# Tuning a minibinder against ADP-ribosyl cyclase

The target is ADP-ribosyl cyclase/cyclic ADP-ribose hydrolase from rosids.

Target sequence: MDSSTVATKSPTFGWSYDVFLSFRGEDTRTNFTSHLDMALRQKGVNVFIDDKLERGEQISETLFKSIQEALISIVIFSQNYASSSWCLDELVNIIECKKSKGQIVLPVFYKVDPSDIRTQTGSFGEALAKHQAKFQIKTQIWREALTTAANLSGWDLGTRWVIK

Starting minibinder: MTEFDKLLERIPDESLRRLVRRLVEAMEDTLLIPHEEGPGKGGVTLEEVKIIKEYFERFAVDELEEYLNQ

Predicted complex (target, then binder):
Amino acid sequence: MDSSTVATKSPTFGWSYDVFLSFRGEDTRTNFTSHLDMALRQKGVNVFIDDKLERGEQISETLFKSIQEALISIVIFSQNYASSSWCLDELVNIIECKKSKGQIVLPVFYKVDPSDIRTQTGSFGEALAKHQAKFQIKTQIWREALTTAANLSGWDLGTRWVIK
Amino acid sequence: MTEFDKLLERIPDESLRRLVRRLVEAMEDTLLIPHEEGPGKGGVTLEEVKIIKEYFERFAVDELEEYLNQ
């Protein structure tokens, strides 16, 4: 009898959080992100909100684990999102979790044009140009993650998610 | 039955249907708060909220259905 056939349940994603919120605190911490976090929690959604432990800390195994343990990552793009290497590192990990585990990624375009994210122009282009000298090859990885995230919206309907 | 209720029927698991509904409601509630550059600034219009809500409903259901079919 061949025991190599294992009856397995279709993989189900186990998660500790319903939602992980990725955002630039300077832009949205006290307005859009705060309101969304409050509204989600009031409806019983289990939310991880990253308070950004930026003082000398790398993006840590703890943060990466939290991203992996979320079913859904909501990425709130805003004018200064790409100015933070921490935000860009988070985005790379979120995209990797989508590729490796099928995590759902929901981009939100807060006062930014999705095309600027897709092509790294405007404030996104300026931010990545400033990062180039210090981060070199990592900057290319960040550009690819931005393009991937901006393309998740399907049609060119990203402007419908743009909060004016 | 709303168009969103019809979309949710594509998701067989009831707990996941509830989660998507909660996400959409939370996003709608957030969009209705005027918060551009501080209290009292104009927010999105009701027509814009409707458009954004309808897009988010379809997108969230499409993504979750894809996740379940892996």

Every structure here is predicted, and every binding outcome is computed from those models rather than measured.

## Round 1

Problem: What does I52E do in the binder's third helix?

Solution: It is predicted to weaken binding, so the start remains the working design. Isoleucine only grazes target R160 and V162. Glutamate hydrogen-bonds to target W155, but the binder shifts and loses its salt bridge to target K98, which may outweigh the gain.

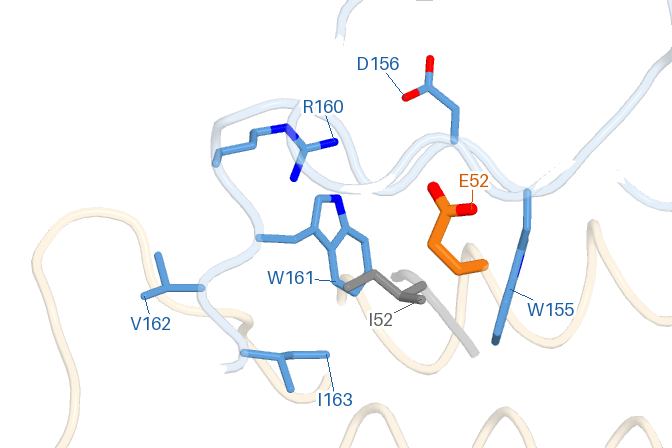
I52E near target W155, R160 and V162, with the old side chain gray, the new one orange and target residues blue. In every panel, a dashed line is a polar contact in that particular model; some don't hold up in repeat predictions, and the text doesn't count them.

## Round 2

Problem: How does the charge reversal R22E fare in helix 2?

Solution: Predicted affinity holds about steady, and arginine stays. Glutamate still rests against target K43 but gives up the hydrogen bond to its backbone and the contact with target V45. Neither seems essential.

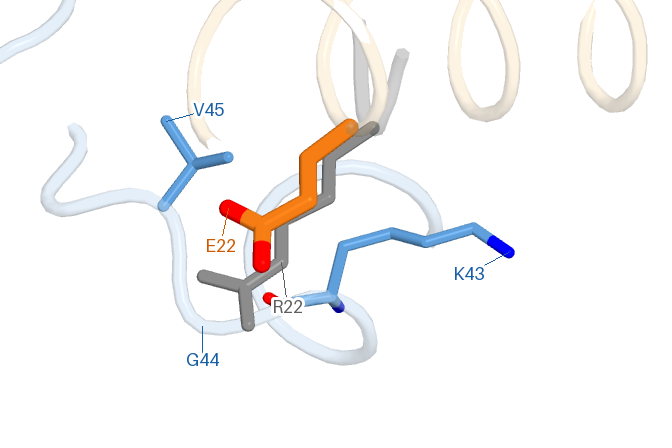
R22E beside target K43, G44 and V45.

## Round 3

Problem: What about D29P, further along helix 2?

Solution: Predicted affinity falls sharply, and the mutation is dropped. Binder positions 29 and 25 both lose salt bridges to target K43 as the binder moves. Proline lacks a backbone amide hydrogen, so it probably distorts the helix.

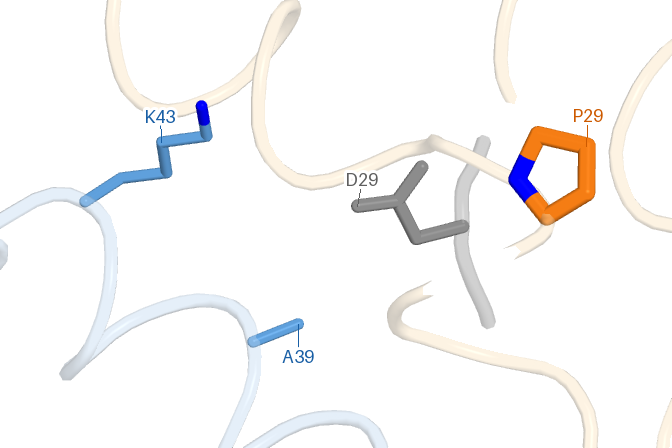
D29P with target A39 and K43.

## Round 4

Problem: What happens with I33T in helix 2 and Y55F in helix 3?

Solution: The pair is predicted to be harmless but is not kept. Threonine preserves the contact with target H35. Without its hydroxyl, residue 55 loses a hydrogen bond to the target S153 backbone and trades target L157 and W161 for W155.

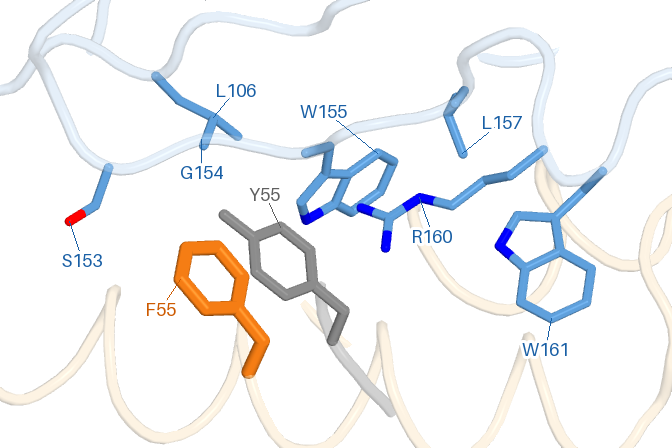
Y55F among target S153, W155, L157 and W161.

## Round 5

Problem: How do two tyrosines, R22Y and L64Y, perform?

Solution: This variant is expected to be a much weaker binder and is discarded. Binder Y22 retains only packing against target K43, while Y64, in helix 3, leaves target I104 for T12 and F13. Added bulk may explain the binder's changed placement, but neither mutation is isolated.

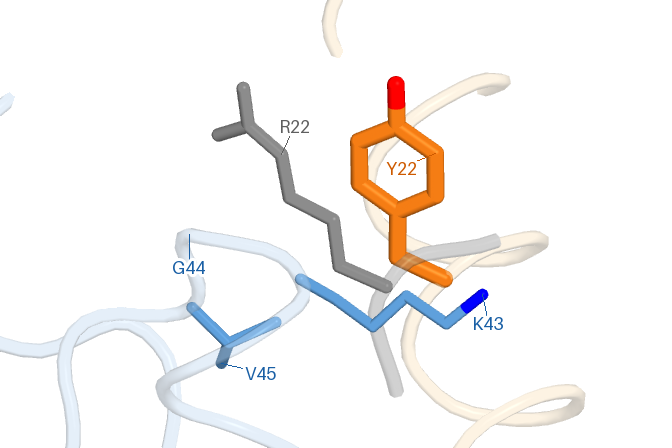
R22Y near target K43 and V45.

## Round 6

Problem: What does P34M do in helix 2?

Solution: It is predicted to strengthen binding and joins the working design. Proline has no consistent partner, whereas methionine lies against target F32 and Y110, aromatic rings that likely suit its flexible, nonpolar side chain. Binder T30 and E37 also gain hydrogen bonds, to the target's L36 backbone and H35 respectively.

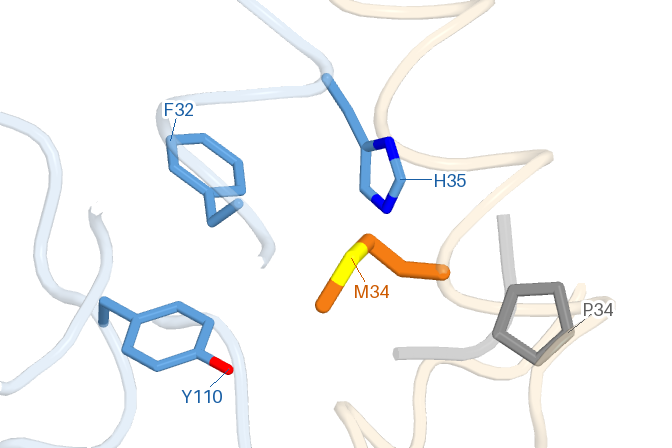
P34M with target F32, H35 and Y110.

## Round 7

Problem: With binder M34 in place, what does R22Q change?

Solution: Predicted affinity hardly moves, so arginine remains. Glutamine reproduces the backbone hydrogen bond to target K43 and the packing against K43 and V45, suggesting that positive charge is optional here.

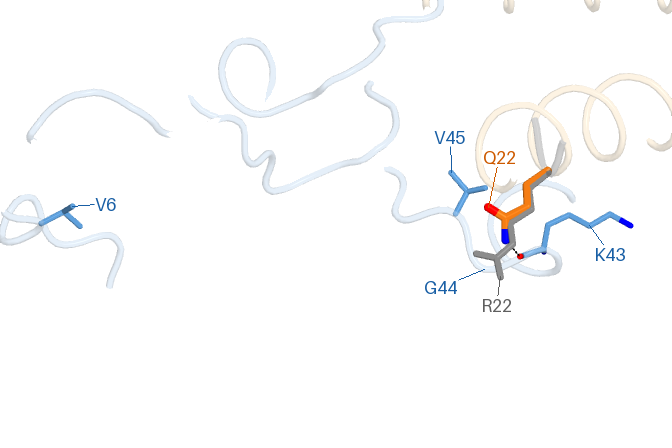
R22Q beside target K43 and V45.

## Round 8

Problem: Does D62S in helix 3 matter?

Solution: It is predicted to be harmless, though it is not adopted. The shorter serine loses aspartate's contact with target W155, which apparently contributes little.

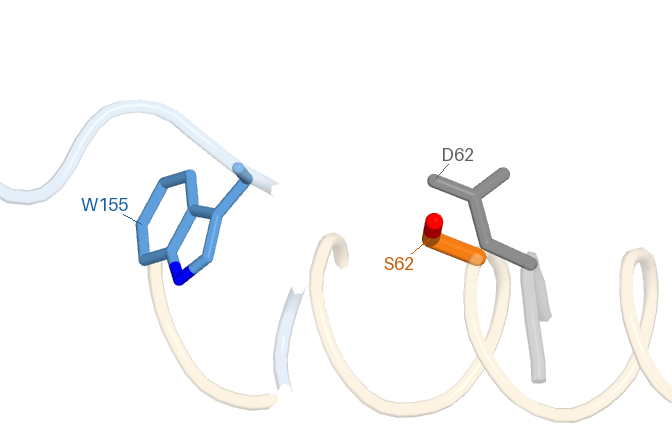
D62S and target W155.

## Round 9

Problem: What follows from I33V?

Solution: Binding is expected to stay similar, and isoleucine is retained. Valine still reaches target H35, as threonine does, so a smaller branched side chain seems sufficient.

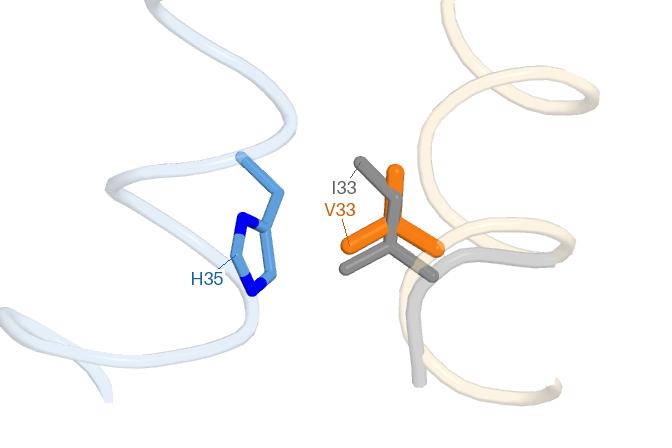
I33V next to target H35.

## Round 10

Problem: How do L31F in helix 2 and R58K in helix 3 fare?

Solution: Together they are predicted to be harmful, and both are dropped. Phenylalanine adds target F32 and W161 to leucine's contact with I163, while residue 58 loses target W155. Binder M27 and T30 also lose interactions, hinting at crowding, though either mutation could be responsible.

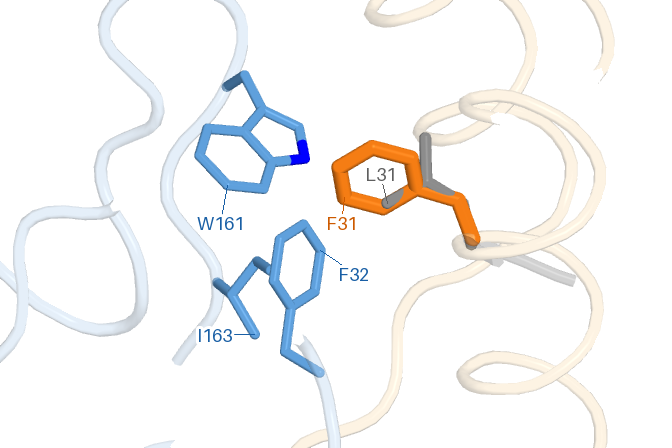
L31F among target F32, W161 and I163.

## Round 11

Problem: What does E63F do in helix 3?

Solution: It is predicted to weaken binding greatly, so glutamate stays. Phenylalanine maintains packing against target I104 and L106 but cannot form the salt bridge with target K98, probably the main cost. Binder Y67 also loses target L71.

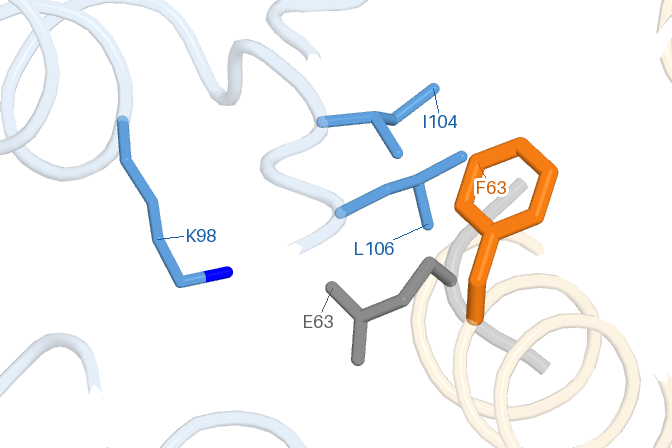
E63F with target K98, I104 and L106.

## Round 12

Problem: What if L16V, early in helix 2, accompanies Y55F?

Solution: Predicted affinity is about the same, and neither is kept. Residue 16 switches from target W15 to F13, while residue 55 holds target L157 and exchanges R160 for W155. These alternative nonpolar contacts may offset the losses.

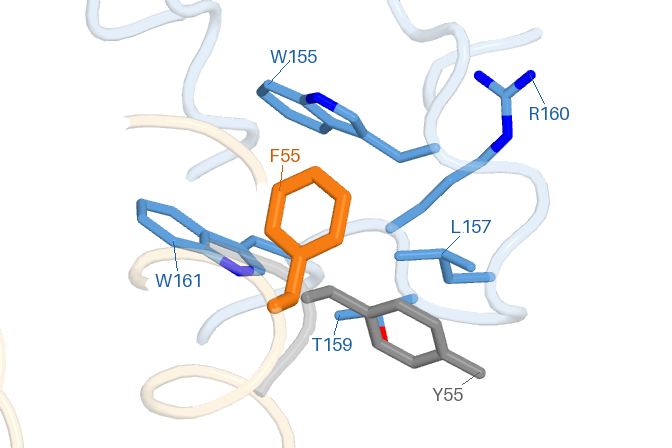
Y55F near target W155, L157 and R160.

## Round 13

Problem: How does L16I compare?

Solution: It is predicted to be neutral, leaving the working design unchanged. Isoleucine keeps target W15 and adds F13, so an extra contact need not bring a benefit.

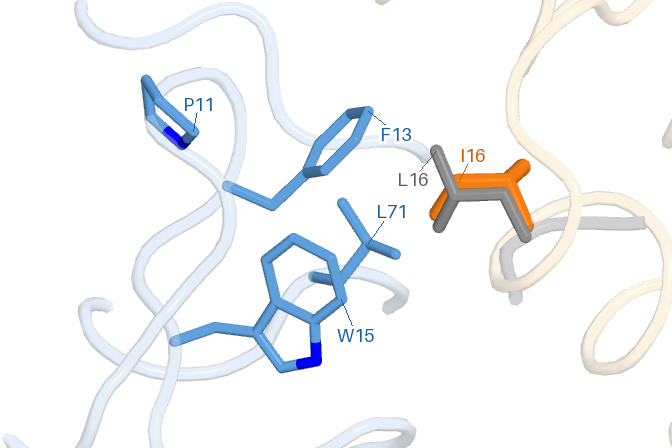
L16I beside target F13 and W15.

## Round 14

Problem: What happens when F59L and L64V shrink two side chains in helix 3?

Solution: Predicted affinity rises, and both are carried forward. Residue 59 keeps target L106 and P107 but releases S153 and W161, while valine still meets target I104. Binder L19, L23 and I52 gain target I72, V45 and I163 respectively. Smaller side chains may let the helices settle better, but the credit belongs to the pair.

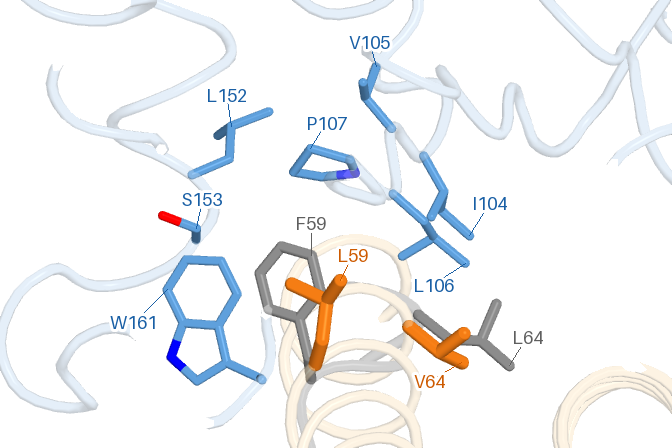
F59L and L64V with target I104, L106 and P107.

## Round 15

Problem: What do T30V in helix 2 and Y67I in helix 3 do?

Solution: The variant is expected to be a weaker binder and is set aside. Valine retains target F32, H35 and L36 but has no hydroxyl to bond with the L36 backbone. Isoleucine keeps target G102 and I104 but misses L71. Either loss could matter.

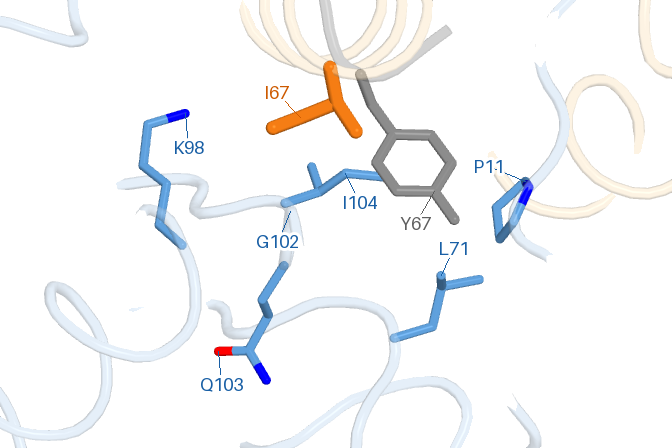
Y67I near target L71, G102 and I104.

## Round 16

Problem: How does S15L in helix 2 fare with L59W?

Solution: Predicted affinity falls, so neither is kept. Position 15 has no lasting target contact either way. Tryptophan gains target I104 and a hydrogen bond to the S153 backbone but leaves P107, and the binder shifts. Its large ring may disturb the fit.

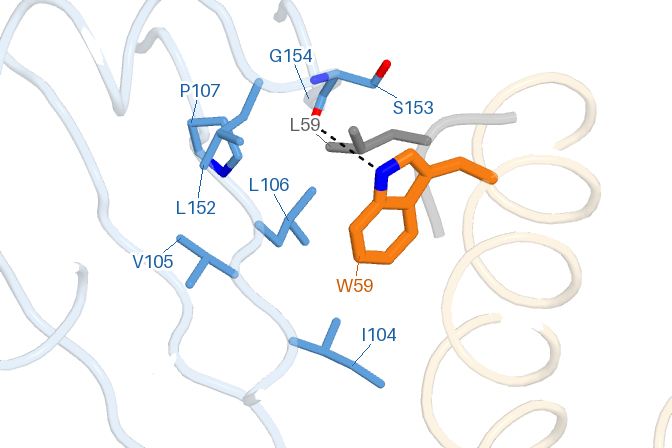
L59W among target I104, L106, P107 and S153.

## Round 17

Problem: What about M27F in helix 2 with V64A?

Solution: The combination is predicted to be harmless but is not adopted. Residue 27 moves from target F32 and L36 to V108, and alanine only brushes target I104. New packing by binder L23 and E63 may compensate.

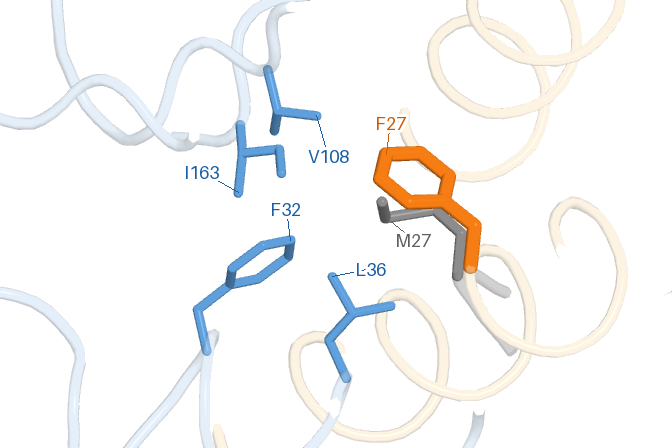
M27F with target F32, L36 and V108.

## Round 18

Problem: What comes of R58L and, at the binder's tail, Q70Y?

Solution: Expected binding changes little, and the working design stands. Leucine loses a faint contact with target L157. Residue 70 swaps its hydrogen bond to the target G102 backbone for bonds to the K99 and S100 backbones, perhaps an even trade.

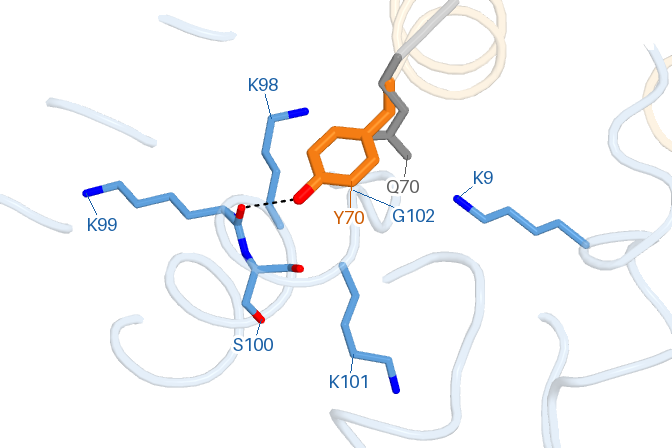
Q70Y beside target K99, S100, K101 and G102.

## Round 19

Problem: How do R22E and D29N behave together?

Solution: Predicted affinity is roughly unchanged, and neither is kept. The hydrogen bond from binder position 22 and the salt bridge from position 29, both to target K43, disappear. This suggests that D29P suffers from the proline itself more than from lost charge.

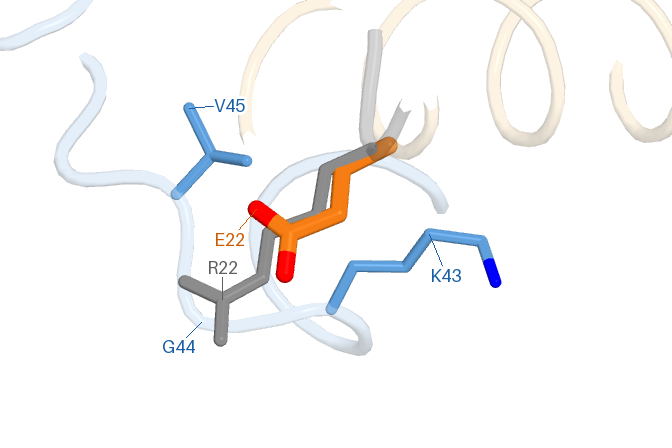
R22E near target K43 and V45.

## The best design

The best variant carries P34M, F59L and L64V and is predicted to bind far more strongly than the start.

Final sequence: MTEFDKLLERIPDESLRRLVRRLVEAMEDTLLIMHEEGPGKGGVTLEEVKIIKEYFERLAVDEVEEYLNQ

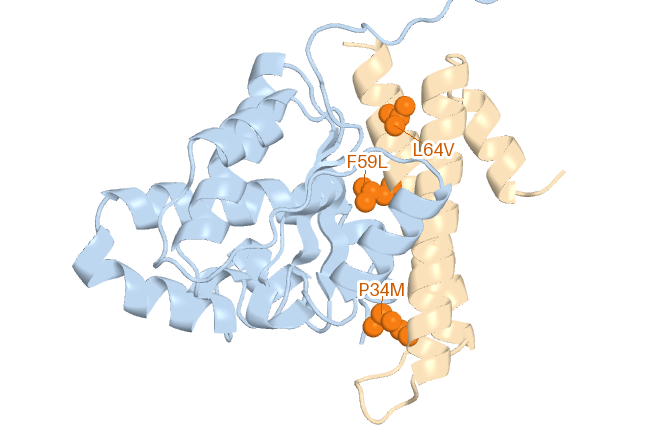
The final complex, with the target pale blue, the binder pale orange and side chains that differ from the start as orange spheres.

## What this target wants

On binder helix 2, the predictions favor methionine at 34 against target F32 and Y110, with nonpolar L19, L23, A26 and M27 extending the interface. Threonine at 30 offers both packing and a hydrogen bond, though it is never changed alone.

On helix 3, they favor glutamate at 63 facing target K98, isoleucine over glutamate at 52, and the modest aliphatic pair L59 and V64 against target I104, L106 and P107. Tyrosine at 67 may also help by reaching target L71.

Binder positions 16, 22, 33, 55 and 62 appear to tolerate some change. The predictions argue against proline at 29 and phenylalanine at 63 and, less certainly because the mutations come in pairs, against large rings at 31, 59 and 64.